# A helical minibinder against tobacco pathogenesis-related protein R

A glutamate on a strand of pathogenesis-related protein R major form, from Nicotiana tabacum, sets a negative charge in a site bordered by loops rich in glutamine, proline and glycine. The binder is a three-helix protein of 78 residues. Nothing was assayed: structures and effects on binding are all model predictions.

Target sequence: ATFDIVNKCTYTVWAAASPGGGRRLDSGQSWSINVNPGTVQARIWGRTNCNFDGSGRGNCETGDCNGMLECQGYGKAPNTLAEFALNQPNQDFVDISLVDGFNIPMEFSPTNGGCRNLRCTAPINEQCPAQLKTQGGCNNPCTVIKTNEYCCTNGPGSCGPTDLSRFFKERCPDAYSYPQDDPTSLFTCPSGTNYRVVFCP

Starting binder: QKELTFEEAMAALDELVEEYEKEGIEFAFSDFEVYSDLYKKLYEKGYPAELIYKVFKFWQDAGLLKERYKEYFELLKQ

Backbone model:
């Protein structure tokens, strides 16, 4: 599948994809990547306030993937996530997840209109509860507090929505707000769909 | 006939991960071949694809897979 990654923010975003790597996108720039059919556990996100040297080593304020321009794994919270698994086997599974927090508004949508456009564009950073605020983003309570109530670490059915997870859910109803938020957060597209991920749509 | 549940799929995943760990197979967080193999094995056991996705996402988000990988890697360093 083709993923068109677009930066419509007024600031530079260092796009990241696992698989796919990473690339600097100045305002208005785009990056198109191909993701192999059958790829699972995949993510696309944006990184902010990065500094990389000529070898592609450095750091980012949000979404940092072990200091690498070209990510070889997942980024560090907070980061708004586009998540997907392709061709399983006759459909793709897609979501926006805030379980690793929020940094950049995002749209994750099919390019052909064959399934739902996913959006999380509310002013989460501006409205972030004080205990969840961090540099450049808004943490999910699971990241900050790390108890079963927020992280569901005692297993399925051991947790539910909380006032803190509802902060995210009320602002981005289509996005995961806590680890077991599947009924309102997980969507499907036909196998073979191509996608667009837009920062600051 | 009984529908397969989230809890049953979680237990099946946990069992498969334990089998890989007993064989000394090293897990990396970005090892897509290992993850693809686990998806396939669960699918072959009869679990619906949507349930498999949910189970893997839950394991990832709740830190269960990450916690196991951290413990495993720390033991190897000693």
């Amino acid at each position: 599948a083709t993923f068109d990654i677009v930066n419509k923010c007024t600031y530079t975003v260092w796009a990241a994809a696992s698989p796919g790597g990473g690339r600097r996108l100045d305002s208005g720039q785009s990056w198109s990547i191909n993701v192999n059919p059958g790829t699972v556990q995949a993510r696309i996100w944006g990184r902010t306030n990065c500094n990389f040297d000529g070898s592609g080593r450095g750091n980012c304020e949000t979404g940092d993937c072990n200091g690498m321009l070209e990510c070889q794994g997942y980024g560090k919270a907070p980061n708004t996530l586009a998540e997907f698994a392709l061709n399983q086997p006759n459909q793709d599974f897609v979501d926006i997840s805030l379980v690793d927090g929020f940094n950049i508004p995002m749209e994750f949508s099919p390019t052909n209109g064959g399934c739902r456009n996913l959006r999380c564009t509310a002013p989460i950073n501006e409205q972030c509860p004080a205990q969840l605020k961090t540099q450049g983003g808004c943490n999910n309570p699971c990241t900050v507090i790390k108890t079963n109530e927020y992280c569901c670490t005692n297993g399925p059915g051991s947790c539910g929505p909380t006032d803190l997870s509802r902060f995210f859910k009320e602002r981005c109803p289509d996005a995961y707000s806590y680890p077991q938020d599947d009924p309102t957060s997980l969507f499907t597209c036909p196998s073979g769909t191509n996608y667009r991920v837009v920062f600051c749509p | 006939q009984k529908e397969l549940t989230f809890e049953e799929a979680m237990a099946a995943l946990d069992e498969l991960v334990e089998e890989y760990e007993k064989e000394g197979i090293e897990f990396a967080f970005s090892d897509f071949e290992v993850y693809s193999d686990l998806y396939k094995k669960l699918y072959e056991k009869g679990y619906p694809a949507e349930l498999i996705y949910k189970v893997f996402k839950f394991w990832q988000d709740a830190g269960l897979l990450k916690e196991r990988y951290k413990e495993y890697f720390e033991l190897l360093k000693q």

Initially, helix 3 supplies most of the interface. Its K57 forms a salt bridge with that glutamate, target E83, while its Y53 hydrogen-bonds to target D95. Helix 2 meets target P19 and Q41, and helix 1 reaches target P156. Each trial mutates the working design, the highest-ranked binder so far.

## The far end of helix 3

A62V/L64E/Y69N ranks slightly higher and becomes the working design. Valine rests against target C151 and P179, where alanine made only glancing contacts. Binder E64 has no stable partner yet and N69 only grazes target Y74, so the added nonpolar packing is a plausible, though unisolated, cause.

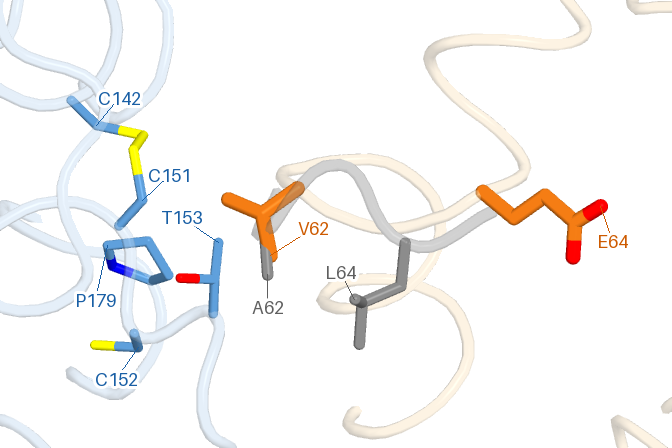
A62V/L64E near target C151, T153 and P179, with old side chains gray, new ones orange and target residues blue. These views use one predicted model apiece and draw its polar contacts as dashes; the discussion ignores those that don't recur across predictions.

## Around target Q41

With F56I/Q60R, computed binding goes up, and both helix 3 mutations are kept. Isoleucine preserves the packing against target Q41. Position 60 leaves target Y74 to hydrogen-bond with both the backbone and side chain of Q41. Arginine's reach and multiple donors may outweigh its closeness to the positive target R43.

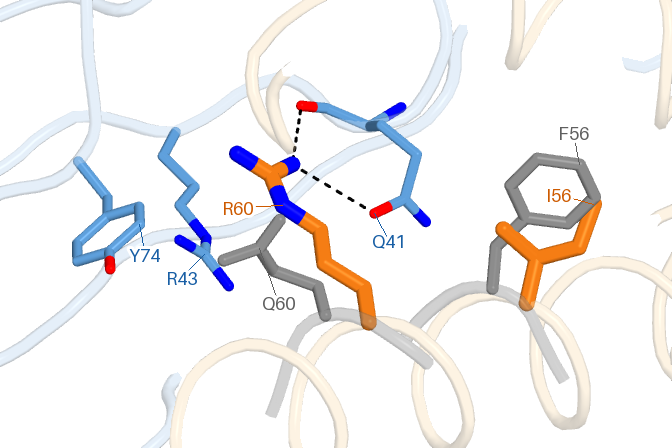
F56I/Q60R with target Q41, R43 and Y74.

Y39F/R68Y/N69Y ranks lower and is discarded. On helix 2, position 39 keeps its packing. On helix 3, position 68 exchanges a salt bridge to target D100 and a hydrogen bond to the G75 backbone for contact with target K76, while position 69 loses its hydrogen bond to target K146. The tyrosines seem poor replacements for these polar pairings.

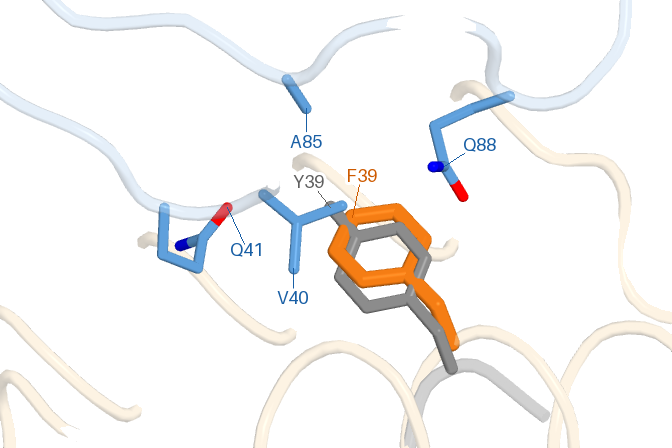
Y39F beside target V40, Q41 and Q88.

F32Q/R60Q is predicted to be damaging and is not kept. The helix 2 phenylalanine lay against target S18, P19 and Q41, whereas glutamine shifts toward target V40. Binder Q60 still bonds to the target Q41 side chain but misses its backbone. Either loss could account for the decline.

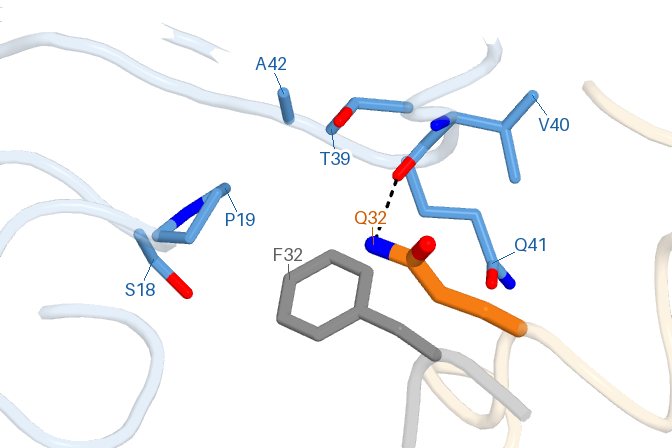
F32Q among target S18, P19, V40 and Q41.

## The flanks of the interface

S30D/Y43R leaves the ranking about level, so the working design stands. In the binder loop before helix 2, aspartate gains a hydrogen bond to the target G73 backbone, while arginine retains tyrosine's bond to target Q88. Binder R60 loses its bond to the target Q41 side chain, so gains and losses may cancel.

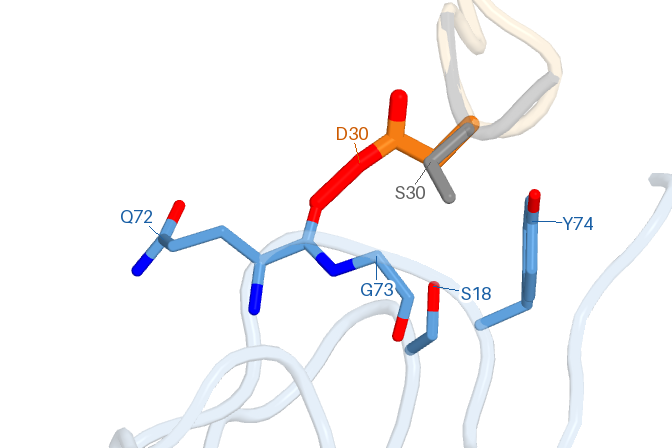
S30D next to target Q72, G73 and Y74.

Predicted affinity is slightly higher for Y43K/L65F, which is carried forward. Lysine maintains the helix 2 bond to target Q88. On helix 3, phenylalanine keeps leucine's contacts with target C142 and C151 and extends to K146 and T153. The broader ring probably covers this patch more fully, although lysine may contribute.

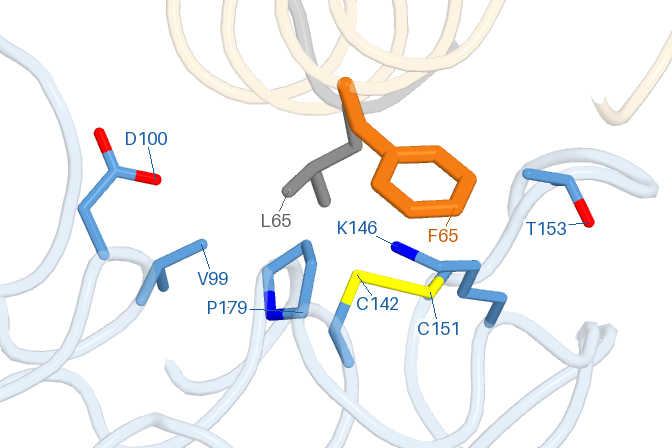
L65F against target C142, K146, C151 and T153.

Computed binding goes down with S30D/R60Q, and the pair is dropped. Position 30 moves its backbone partner from target Q72 to Y74. Glutamine also engages Y74 but gives up the target Q41 backbone. Since S30D appeared in a tolerated pair and both trials containing R60Q rank lower, losing arginine is the likelier cause.

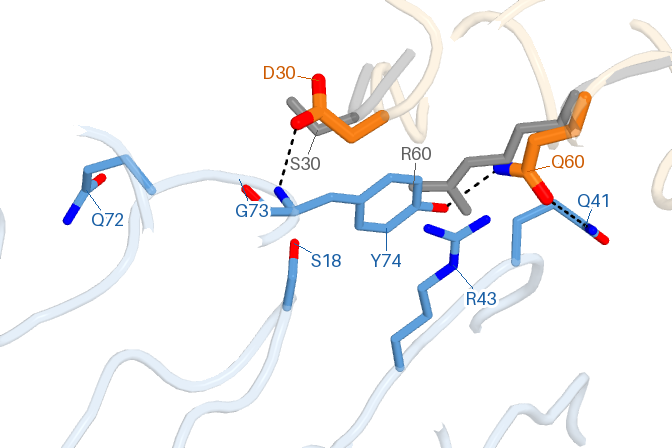
S30D/R60Q with target Q41, R43, Q72 and Y74.

I56T/F73Y is predicted to be tolerated but is not adopted. Threonine, branched like isoleucine, still touches target Q41. Near the end of helix 3, tyrosine turns a marginal contact into a hydrogen bond with target T153. Such a peripheral bond may offer little over bonding to water.

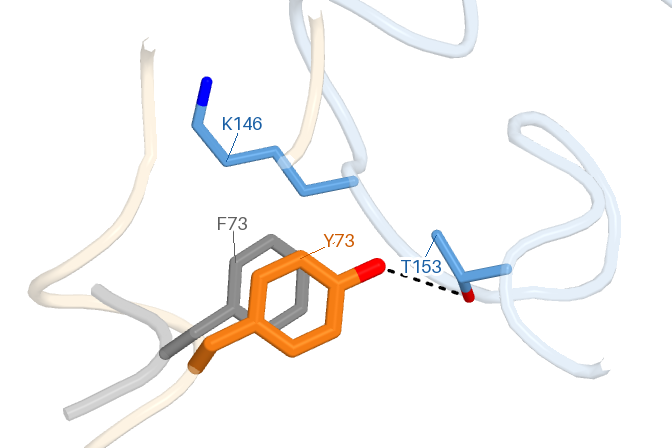
F73Y near target K146 and T153.

F58D/F65Y ranks lower and is set aside. Binder F58, midway along helix 3, lay against target C152, G155, P156, P179 and Q180, and the short, charged aspartate abandons nearly all of that surface. Tyrosine at 65 preserves its packing and adds a bond to the target K146 backbone, which points to position 58 as the probable liability.

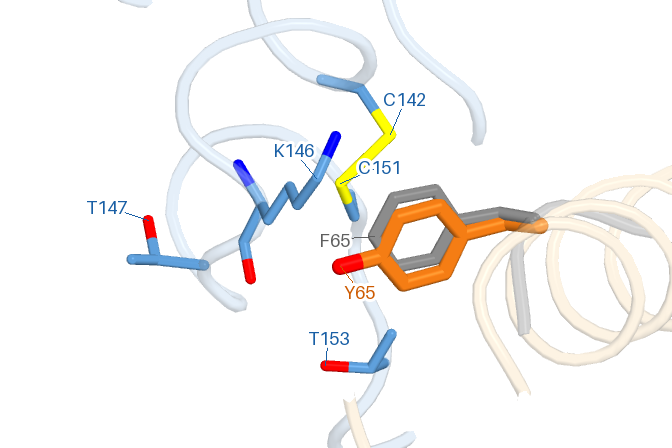
F65Y beside target C142, K146, C151 and T153.

## The central strands and neighbouring patches

Computed binding is essentially unchanged by Y53L/I56T, which is not retained. Leucine stays against target A85 and F93 but gives up F84, L186 and the hydrogen bond to D95. Threonine again meets target Q41. The contacts do not explain why these losses cost so little.

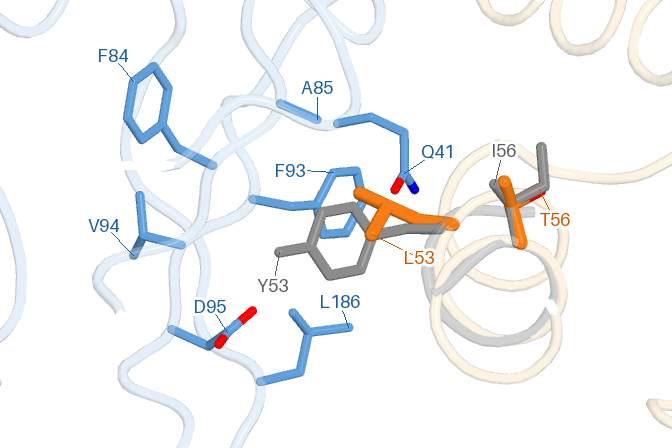
Y53L/I56T with target Q41, A85, F93 and D95.

Y35T/Y53F/K54M ranks slightly lower and is left behind. On helix 2, threonine loses tyrosine's packing against target Q41. Phenylalanine lacks the hydroxyl that bonded to target D95, and methionine still touches target D182 and L186 but removes a positive charge beside that aspartate. Any of these could carry the small cost.

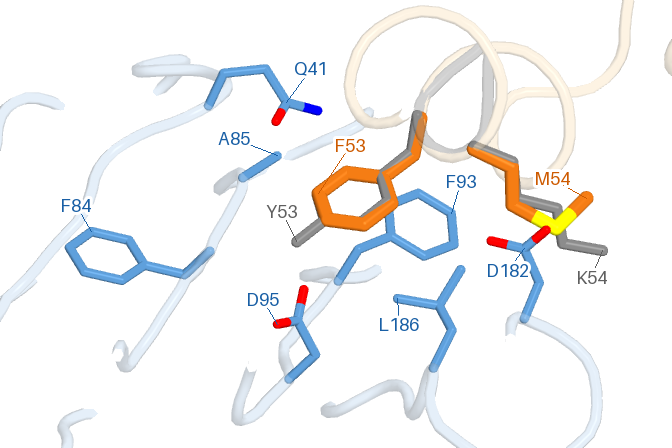
Y53F/K54M among target F93, D95, D182 and L186.

For S30D/F65L, predicted affinity is lower, and neither mutation is kept. Aspartate loses serine's bond to the target Q72 backbone, while leucine retreats from target K146 and T153 to the cysteines alone. This agrees with the earlier hint that a ring suits position 65, though neither trial changes it alone.

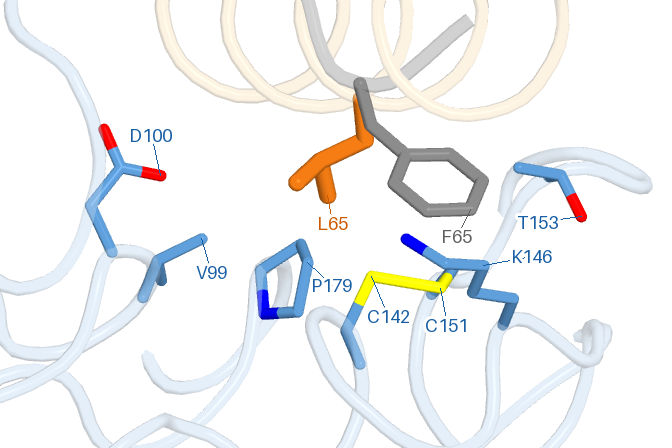
F65L against target C142, K146, C151 and T153.

F6L/Y53M also ranks lower and is rejected. Leucine on helix 1 keeps the contacts with target P156 and Q180. Methionine touches target A85, Q88 and F93 but loses F84, L186 and D95. Similar losses were tolerated with Y53L, so methionine's flexibility or the smaller residue at position 6 may matter instead.

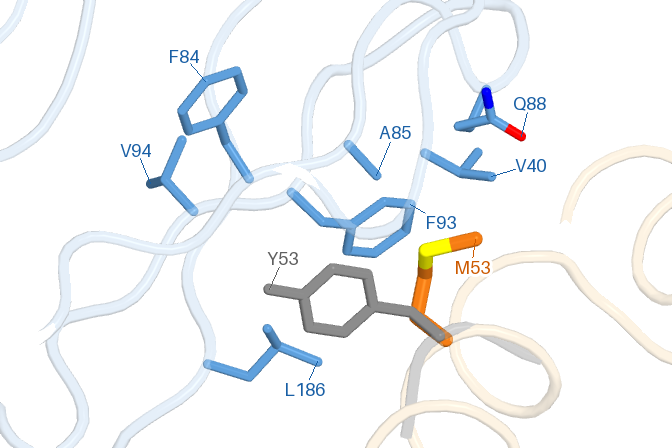
Y53M near target A85, Q88, F93 and L186.

With F32E/R60F, computed binding goes down sharply, and the working design is unchanged. Glutamate leaves target S18 and P19 and merely brushes T39 and V40. Phenylalanine at 60 lies against target Q41 and Y74 but cannot supply arginine's hydrogen bonds. The drop exceeds that of F32Q/R60Q, perhaps because those glutamines still formed hydrogen bonds here.

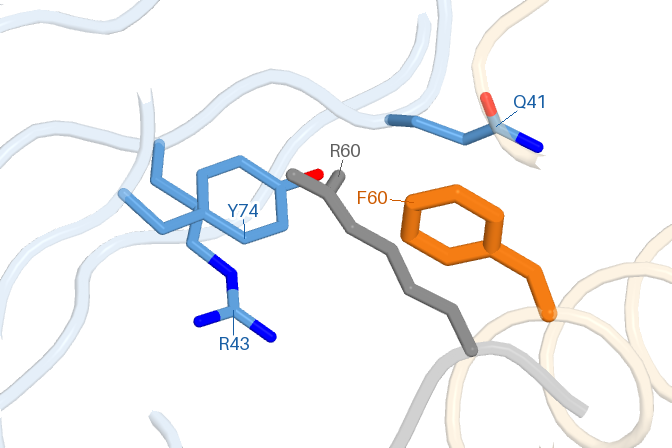
R60F with target Q41, R43 and Y74.

## The loops bearing target P156 and P179

E7F/A49M/F58Q ranks about the same and is not taken up. Glutamine trades the ring's broad packing for contact with target Q180 alone, including a hydrogen bond. Binder F7 now lies against target P156, and M49 keeps alanine's partners, target Q88 and F93. These larger nonpolar residues may compensate for the missing ring.

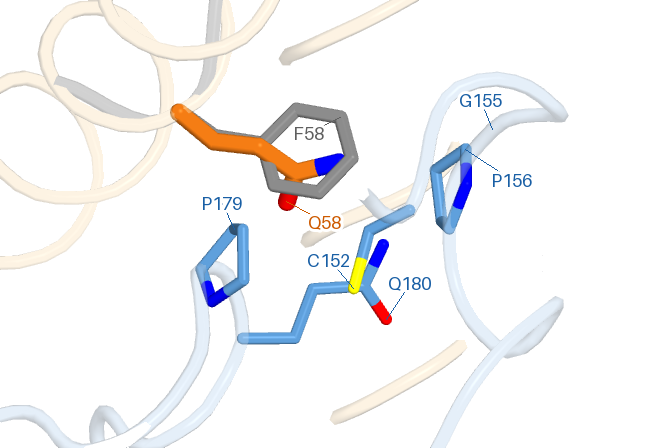
F58Q among target C152, P156, P179 and Q180.

F58Y/E67Y is predicted to be damaging and is discarded. Tyrosine at 58 bonds to the backbones of target C152 and G155 but leaves both prolines. Further along helix 3, position 67 loses its bond and packing with target Y74, and binder R60 also loses its bonds to target Q41. The new bonds apparently do not repay these losses.

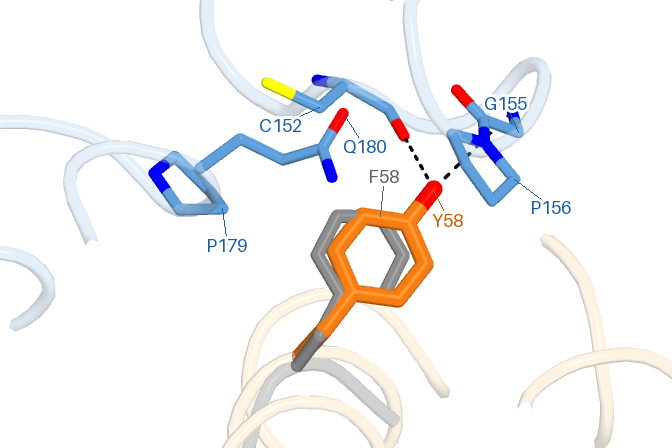
F58Y beside target C152, G155, P156 and Q180.

## The interface as a whole

The best design carries Y43K/F56I/Q60R/A62V/L64E/L65F/Y69N. It ranks far higher than the start, and its interface is predicted with confidence.

Final binder: QKELTFEEAMAALDELVEEYEKEGIEFAFSDFEVYSDLYKKLKEKGYPAELIYKVIKFWRDVGEFKERNKEYFELLKQ

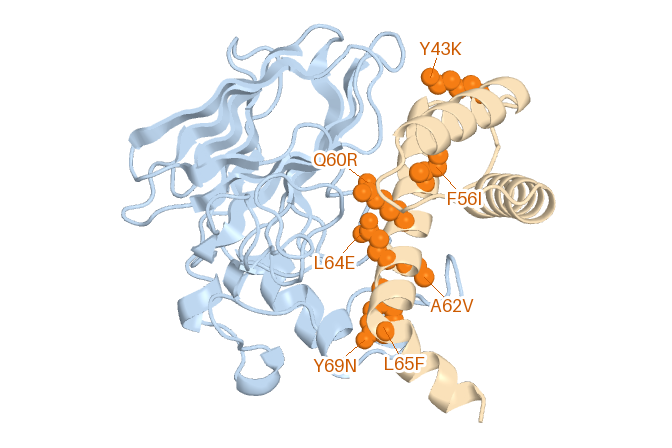
The final complex, with the target pale blue, the binder pale orange and side chains that differ from the start as orange spheres.

The predictions favor a helix 3 whose charges match the site: binder K57 pairs with target E83, R68 with target D100, and D61 and E64 with target R43, although K57 and D61 were never varied. They favor arginine at 60 to reach the target Q41 backbone, with E67 and N69 bonding to target Y74 and K146 respectively.

For packing, they favor phenylalanine at 32 against target P19, at 65 against the target cysteines, and probably at 58 against the target prolines. Position 53 accepts tyrosine or leucine over target A85 and F93, position 56 isoleucine or threonine, and position 43 several long donors to target Q88.

Because mutations always came in groups, these assignments remain inferences. With that caution, the predictions argue against acidic residues at 32 or 58, against replacing R60, and against trading established packing or charge pairs for an extra hydrogen bond.